Supplementary Note: Sequential substitutions in a 94-residue minibinder against the ABM domain-containing protein from Bacillales

The target is an ABM domain-containing protein from Bacillales; the chain used may be one domain of it.

Target sequence: MMKLQVALFNWLQIHIVSEQRPDDGAAKETVQFFETILKEDHQLTSFEACLDGSDERYVITYWRDEEMSTEVFDREDAERLWQDIEANPKYNE

Starting binder sequence: SPALASILRAFKRVIEGLRAIARLFGRNDLYDELEEVLEEVDDEDGDYEEVMEEVREILDEMLRRDGDAFGSFFDYDEFLEVEEELREFLRRRR

The two are predicted to dock like this:
């Protein structure tokens, strides 16, 4: 079973890609897979991500029913997948 | 059997994850192969040893060609645990 912190980070990375490419069905399918892990394996009912006040870190707010928690990731780390895809045309063909 | 069903559900989750990642990295050929693998898992007469071999071959190809980016998304330890559970179940059936 994928640990929660790993699943949140993977979800965040793909979520950023999907936001930059709203018509990319492959990114959307991958987002849905990690959302299934979050919901089924970790019982999350909702989750969202936003940049913090410094714009240097992403804060994921997630809920298990009424219980709220947060996880924080460096922006550079979270956006690296998007940057790799943008820089490498083999992923855009 | 309830035990087999539980093991196969976990194995399908691994295969579905590999399939999504394959498409993300532009490997529609591997995506299509993994869809066929999933159909074999759902088949009442499915050959689960063949399924395990096919998944391992696809995984090895993805790790060889896209390993740095791919490896961060794929839970290889979970794959090994689930594969061993399936092998153990099949061994007991012989």
């Amino acid at each position: 079973m994928m640990k929660l912190q790993v699943a949140l980070f993977n979800w965040l990375q793909i979520h950023i890609v999907s936001e930059q490419r709203p018509d990319d069905g492959a990114a959307k399918e991958t987002v849905q897979f990690f959302e299934t892990i979050l919901k089924e394996d970790h019982q999350l009912t909702s989750f969202e991500a936003c940049l913090d006040g410094s714009d240097e870190r992403y804060v994921i707010t997630y809920w298990r029913d009424e219980e709220m928690s947060t996880e924080v990731f460096d922006r550079e780390d979270a956006e690296r997948l998007w940057q790799d895809i943008e820089a490498n045309p083999k992923y855009n063909e | 059997s309830p035990a087999l069903a539980s093991i196969l559900r976990a194995f399908k989750r691994v295969i579905e994850g590999l399939r999504a990642i394959a498409r993300l990295f532009g490997r529609n050929d591997l995506y299509d192969e993994l869809e066929e693998v999933l159909e074999e898992v759902d088949d009442e007469d499915g050959d689960y040893e063949e399924v395990m071999e096919e998944v391992r071959e696809i995984l090895d190809e993805m790790l060889r060609r896209d390993g740095d980016a791919f490896g961060s998304f794929f839970d290889y330890d979970e794959f090994l645990e689930v594969e061993e559970e399936l092998r153990e179940f099949l061994r007991r059936r012989r």

All structures and outcomes described here were computed, the outcomes from how each predicted complex looked at its binding interface; nothing was measured.

Trial 1. The substitution was L24M in helix 1 of the binder, made in the starting design, which served as the first parent (the best design so far). Predicted binding was unchanged, and the parent was kept. In the parent, L24 rested against target residue I14. M24 kept that contact and added T30 and L81, while binder R9 gained a salt bridge with target E40 and binder Y31 lost its packing on target E29. Methionine and leucine are both hydrophobic and similar in size, which may be why the exchange was close to neutral.

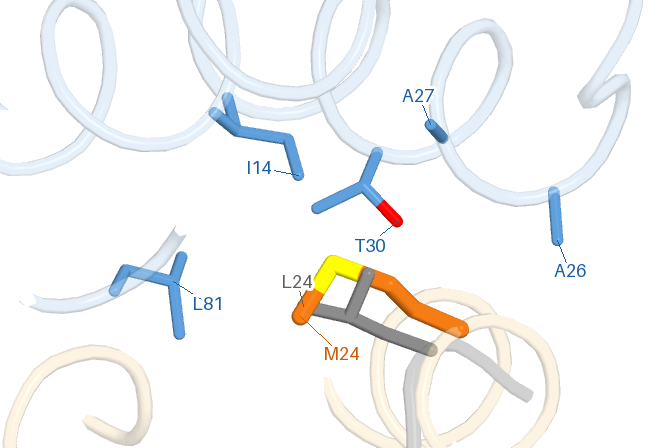
Close-up of L24M, with the old side chain in gray, the new one in orange and target residues I14, A26, A27, T30 and L81 in blue. Here and below, any dashes link polar atoms that lie close in one sampled model; only those that persist from model to model count as bonds in the text.

Trial 2. L24Y/R65I combined a substitution in helix 1 with one in helix 3. The double mutant was expected to be a weaker binder than the parent and was not carried forward. L24 had packed on target I14, whereas R65 had only grazed target K90. Neither new side chain was placed reliably in the model, so the contacts do not explain the drop. Because the two changes came together, the loss cannot be assigned to either one.

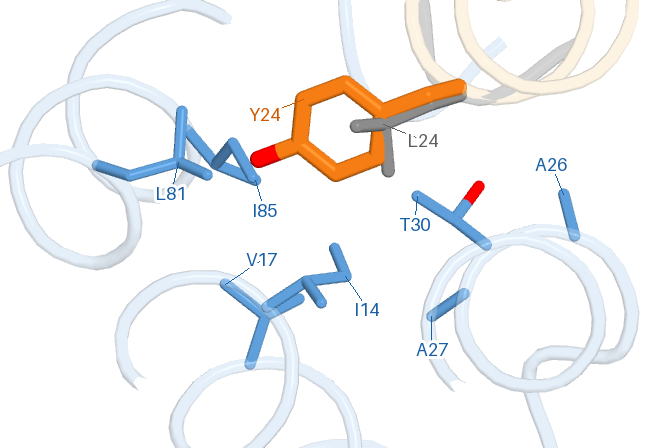
Close-up of L24Y, with target residues I14, V17, A26, A27, T30, L81 and I85.

Trial 3. R13N replaced a charged residue of helix 1 with a neutral one. Computed binding went down, and the parent stayed in place. R13 had formed a salt bridge with two acidic target residues, E40 and D41. Asparagine carries no charge and cannot replace that salt bridge, which probably accounts for at least part of the loss. The position of N13 itself was too uncertain in the model to show what it did instead.

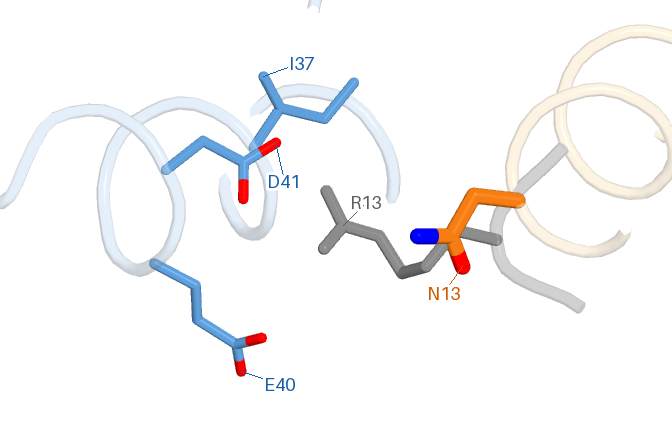
Close-up of R13N, with target residues I37, E40 and D41.

Trial 4. G17T/D66H paired a substitution in helix 1 with one in helix 3. Together they were predicted to boost binding, and both were carried into the new parent. G17 had made only marginal contact with target F33; T17 packed on M2, F33 and F34. D66 gave up its salt bridge with target K90, and H66 did little more than approach Y91. Elsewhere, the side chain of binder E78 gained an H-bond to the backbone of target M2, while A20 lost its packing on T30 and Y31 lost its contacts with E29. The added packing at position 17 is a plausible contributor, since glycine has no side chain to offer, but the trial does not separate the two changes.

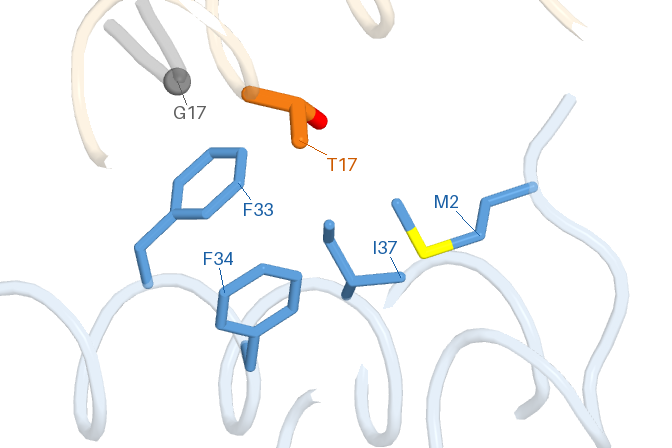
Close-up of G17T, with target residues M2, F33, F34 and I37.

Trial 5. L24F returned to the middle of helix 1. Predicted binding was improved, and F24 became part of the parent. L24 had packed on target I14 and A27. The phenylalanine kept both and extended to V17, T30, L81 and I85. Two contacts disappeared elsewhere: binder A69 with target D84, and binder F73 with target Q13. The likely reason for the gain is that a larger, fully nonpolar ring covered more of this mostly hydrophobic patch.

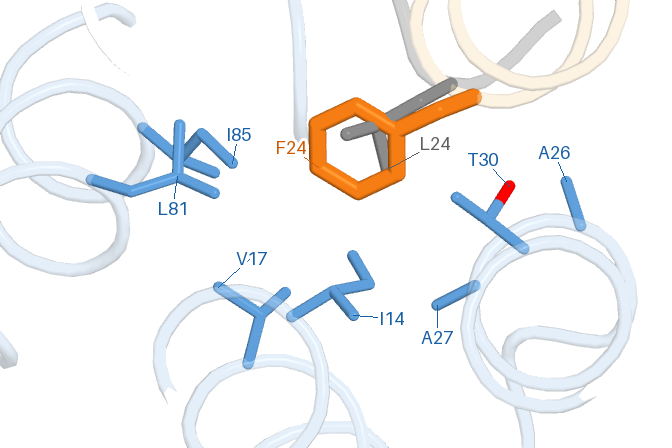
Close-up of L24F, with target residues I14, V17, A26, A27, T30, L81 and I85.

Trial 6. E16D/E78L changed one residue in helix 1 and one in helix 5. The pair was predicted to diminish binding, so the parent was retained. D16 still packed on target F33, as E16 had. At position 78, the glutamate side chain had made H-bonds to the backbone of target M1 and M2 and packed on both residues; leucine kept the packing but lost the H-bonds. T17 also lost its contact with M2. Leucine's inability to form H-bonds through its side chain may have contributed, although the effect of E16D was not isolated.

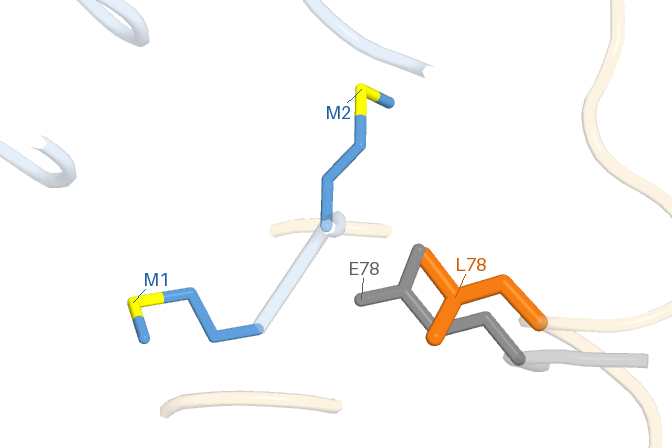
Close-up of E78L, with target residues M1 and M2.

Trial 7. T17L altered the helix 1 position that had been glycine in the starting design. It was expected to be a much weaker binder than the parent and was dropped. T17 had packed on target M2, F33 and F34. No dependable position emerged for L17, so its contacts cannot be compared. Leucine is larger than threonine, and one possibility is that the space here is too limited for it.

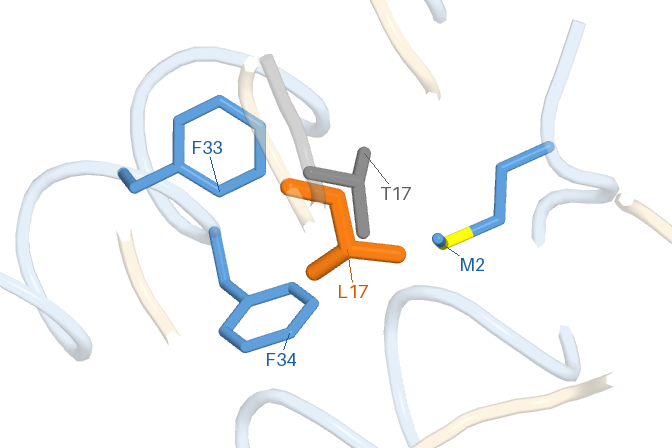
Close-up of T17L, with target residues M2, F33 and F34.

Trial 8. E16D/R23N made two substitutions in helix 1. Computed binding went down, and neither was kept. D16 again held the contact with target F33. R23 had packed on target A26 and E29 and formed a salt bridge with E29; N23 retained only an H-bond to E29. Binder D75 gained packing on target V6, while F24 lost L81. Replacing a charge pair with a neutral H-bond is a reasonable explanation for some of the loss, but E16D was present too.

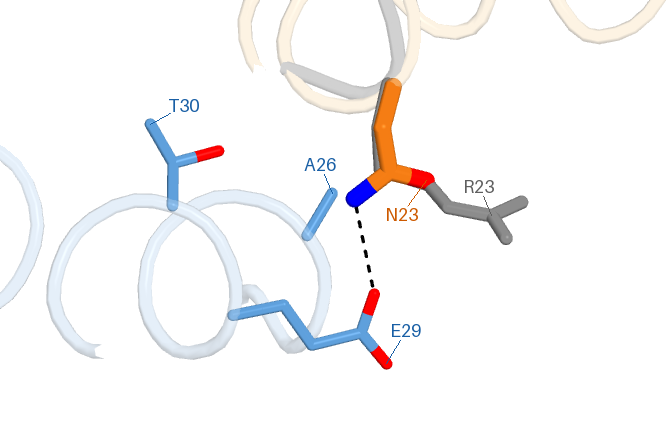
Close-up of R23N, with target residues A26, E29 and T30.

Trial 9. T17K placed a long, positively charged side chain at position 17 of helix 1. Predicted binding was greatly reduced, and the threonine remained in the parent. T17 packed on target M2, F33 and F34, whereas the model gave no trustworthy location for K17. Lysine, like leucine at this site, is larger than threonine, so limited room could explain both results. Its charge, facing two phenylalanines and a methionine, may have added to the problem.

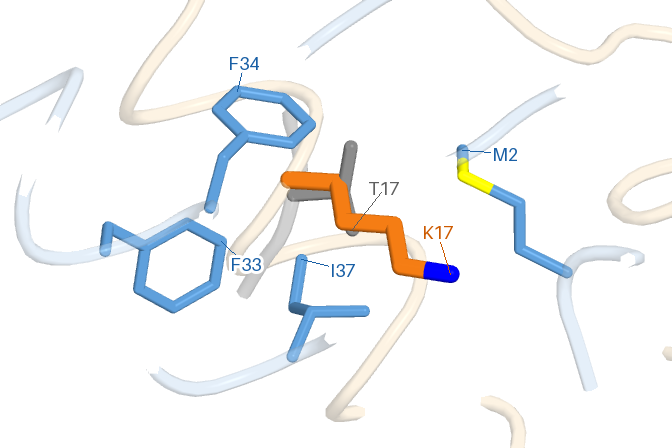
Close-up of T17K, with target residues M2, F33, F34 and I37.

Trial 10. N28D introduced a negative charge in helix 2. Predicted binding was unchanged, and the parent was kept as it was. Neither N28 nor D28 had a lasting contact with the target. A substitution so far removed from the interface would be expected to matter little, and no other contact change was seen.

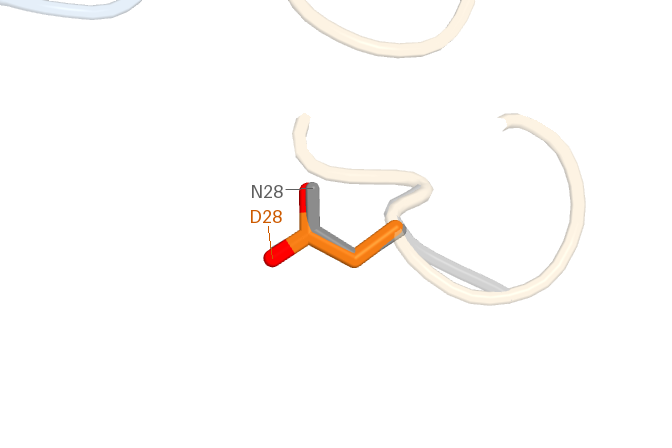
Close-up of N28D, with no target residue close enough to be drawn.

Trial 11. E16F/E78Y put aromatic residues in place of two glutamates, in helix 1 and helix 5. The double mutant was expected to be a far weaker binder, and the parent was left unaltered. E16 had packed on target F33, and E78 had used its side chain for H-bonds to the backbone of M1 and M2 while also packing on them. Neither aromatic side chain was modelled with confidence. The contacts therefore do not show which substitution did the damage, or how.

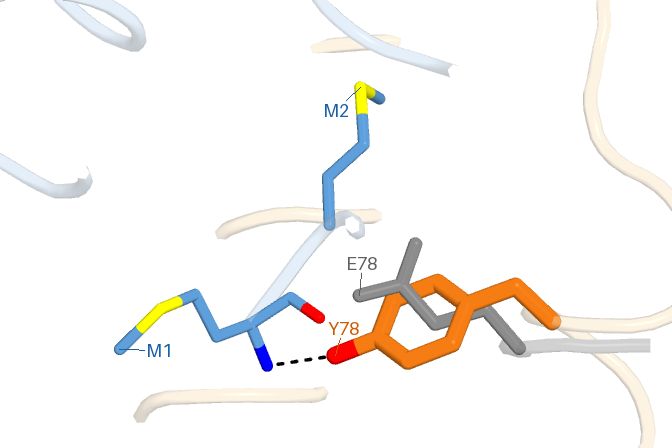
Close-up of E78Y, with target residues M1 and M2.

Trial 12. R13A/E78D shortened side chains in helix 1 and helix 5. Computed binding went down sharply, and the parent stood. R13 had packed on target I37 as well as forming its salt bridge with E40 and D41; E78 had made H-bonds to the backbone of M1 and M2 and packed on both. Neither replacement had a well-defined position. Alanine cannot form a salt bridge, and its loss fits the drop seen with R13N, but the share due to E78D is unknown.

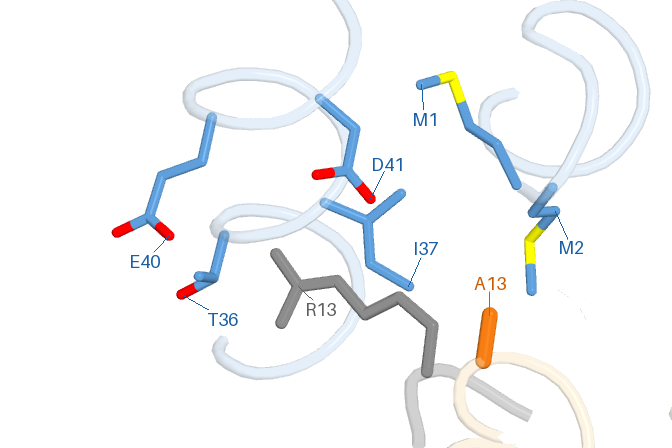
Close-up of R13A, with target residues M1, M2, T36, I37, E40 and D41.

Trial 13. F24Y amounted to adding a single hydroxyl group to the ring in helix 1. It was predicted to diminish binding strongly and was not adopted. F24 had packed on target I14, V17, A27, T30, L81 and I85. Y24 held I14, A27 and I85 and picked up A26, but lost V17, T30 and L81. In addition, the backbone of A20 lost its H-bond to T30, R23 lost its packing on A26, and D75 gained packing on V6. A polar hydroxyl is probably poorly suited to this largely hydrophobic surface.

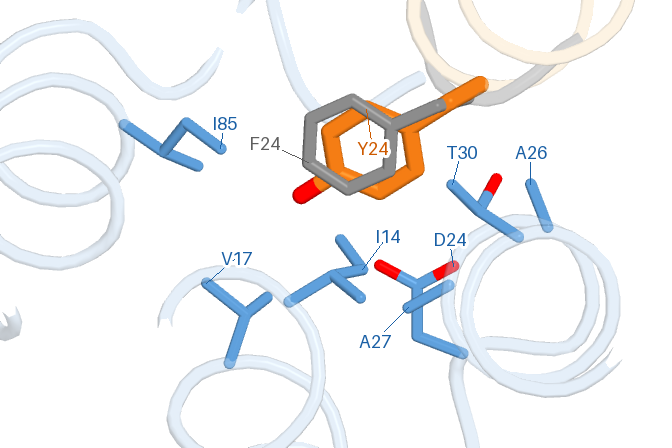
Close-up of F24Y, with target residues I14, V17, D24, A26, A27, T30 and I85.

Trial 14. A10V enlarged a small hydrophobic residue in helix 1. Predicted binding was unchanged, and the parent kept its alanine. A10 had been only marginally in contact with target M1, and V10 packed on it more firmly. The extra contact was evidently not enough to shift the prediction, perhaps because valine adds so little surface.

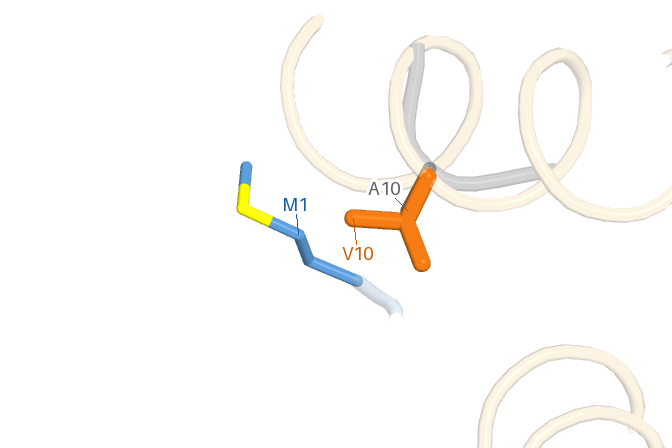
Close-up of A10V, with target residue M1.

Trial 15. A20L enlarged another helix 1 alanine. This variant was expected to be a much weaker binder than the parent, and it was set aside. A20 had packed on target F33, while its backbone made an H-bond to T30. The model could not locate L20 reliably, so the fate of those contacts is unclear. The simplest inference is that the helix lies too close to the target here for a larger side chain.

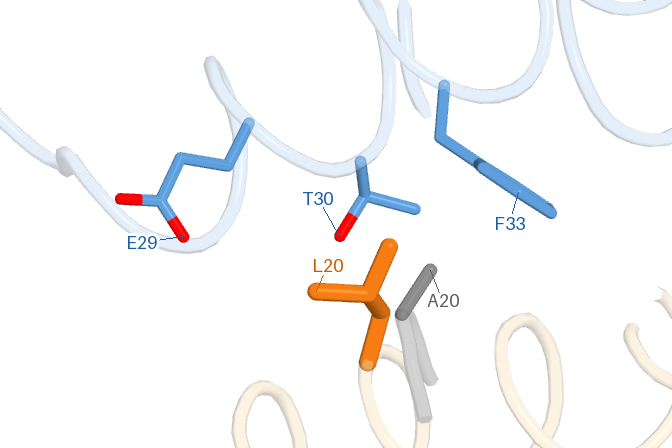
Close-up of A20L, with target residues E29, T30 and F33.

Trial 16. F73L replaced an aromatic residue of helix 4 with a smaller aliphatic one. Computed binding went up by a large margin, and L73 entered the parent. Both residues made a backbone H-bond to target N10 and packed on I14 and L81. The leucine lost side-chain packing on N10 and F34 but gained Q13, and binder H66 lost an H-bond to Y91. This contact list is no richer than before, so it does not explain the size of the gain; leucine may simply fit the site better while remaining hydrophobic.

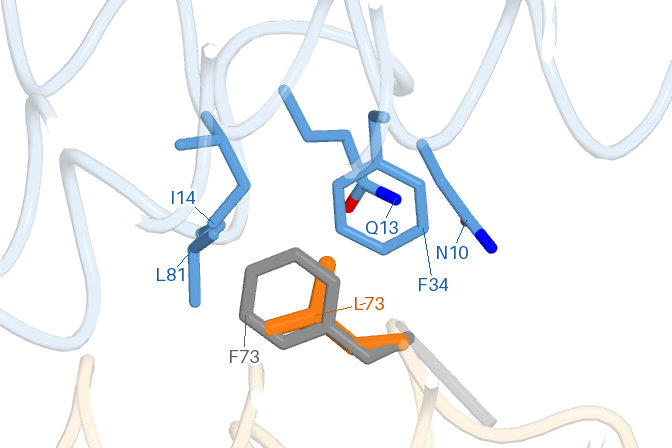
Close-up of F73L, with target residues N10, Q13, I14, F34 and L81.

Trial 17. R65A/E78N removed a charge from helix 3 and another from helix 5. Predicted binding was improved, and both substitutions were carried forward. R65 had barely reached target Y91; A65 made a backbone H-bond to K90. N78 kept a side-chain H-bond to the backbone of M1 and packing on M1, but gave up M2. H66 regained its H-bond to Y91 and D75 packed on M2, whereas R13 lost I37 and T17 lost M2. Removing a positive arginine from the neighborhood of positive K90 may have helped, though the contribution of each substitution remains unresolved.

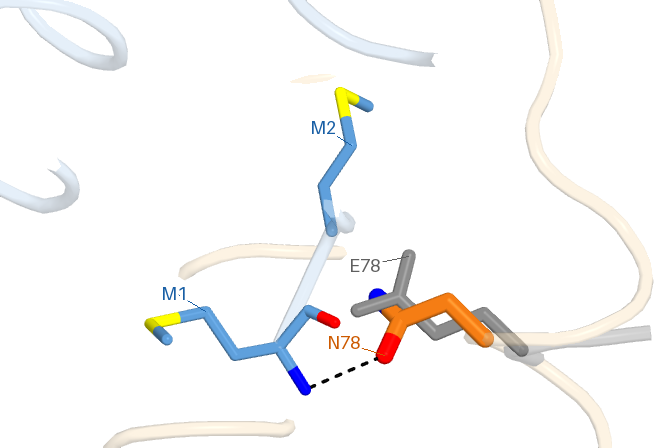
Close-up of E78N, with target residues M1 and M2.

Trial 18. F24A/L73K changed two hydrophobic positions, in helix 1 and helix 4. Predicted binding was greatly reduced, and the parent was retained. F24 had packed on target I14, V17, A27, T30, L81 and I85 and made a backbone H-bond to T30; A24 kept only faint contact with four of these residues. K73 held its backbone H-bond to N10 and gained an H-bond to Q13, but lost I14. Backbone H-bonds from A20, A65 and S72 also vanished, despite new packing by R13, T17 and F25. Loss of hydrophobic surface at position 24 is a likely factor, but the charge introduced at 73 cannot be separated from it.

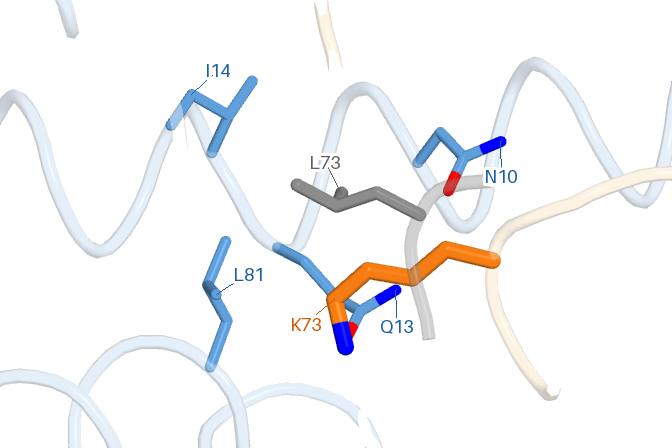
Close-up of L73K, with target residues N10, Q13, I14 and L81.

The best design overall was the one from trial 17, carrying G17T, L24F, R65A, D66H, F73L and E78N. It was predicted to bind far more strongly than the starting design.

Final binder sequence: SPALASILRAFKRVIETLRAIARFFGRNDLYDELEEVLEEVDDEDGDYEEVMEEVREILDEMLRAHGDAFGSLFDYDNFLEVEEELREFLRRRR

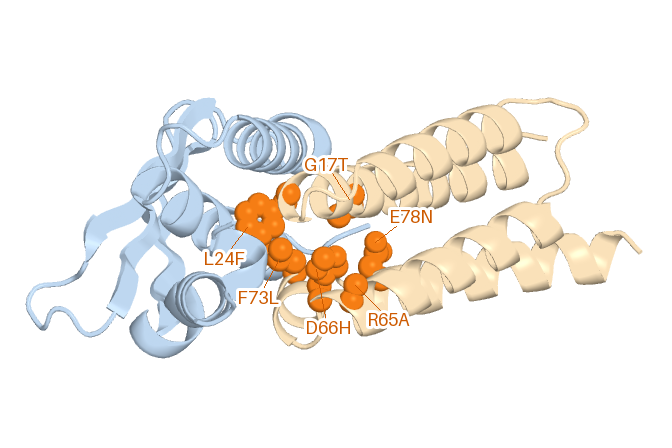
The whole final complex, with the target in pale blue, the binder in pale orange and the side chains that differ from the starting design as orange spheres.

What this target wants from a binder. The predictions favor a helix 1 that presents a nonpolar ring at position 24, against target I14, V17, A27, T30, L81 and I85. Phenylalanine did better there than leucine, and tyrosine did much worse than phenylalanine. Position 73 favors leucine over phenylalanine; lysine there was tried only alongside F24A. Close to target F33, side-chain size appears to matter: threonine suits position 17, where leucine and lysine were both strongly disfavored, and alanine suits position 20, where leucine was.

Charge has its place at the edges. Arginine at position 13 faces acidic E40 and D41, and losing it was unfavorable alone and in combination. Arginine at 23 pairs with E29, although its replacement was tested only together with E16D. At position 78, a side chain able to H-bond to the backbone of M1 seems useful; asparagine was accepted alongside R65A, but leucine, tyrosine and aspartate appeared only in weaker double mutants. The benefits of D66H and R65A likewise remain tied to their partners. The predictions advise against polar groups at 24, bulk at 17 or 20, and loss of the positive charge at 13.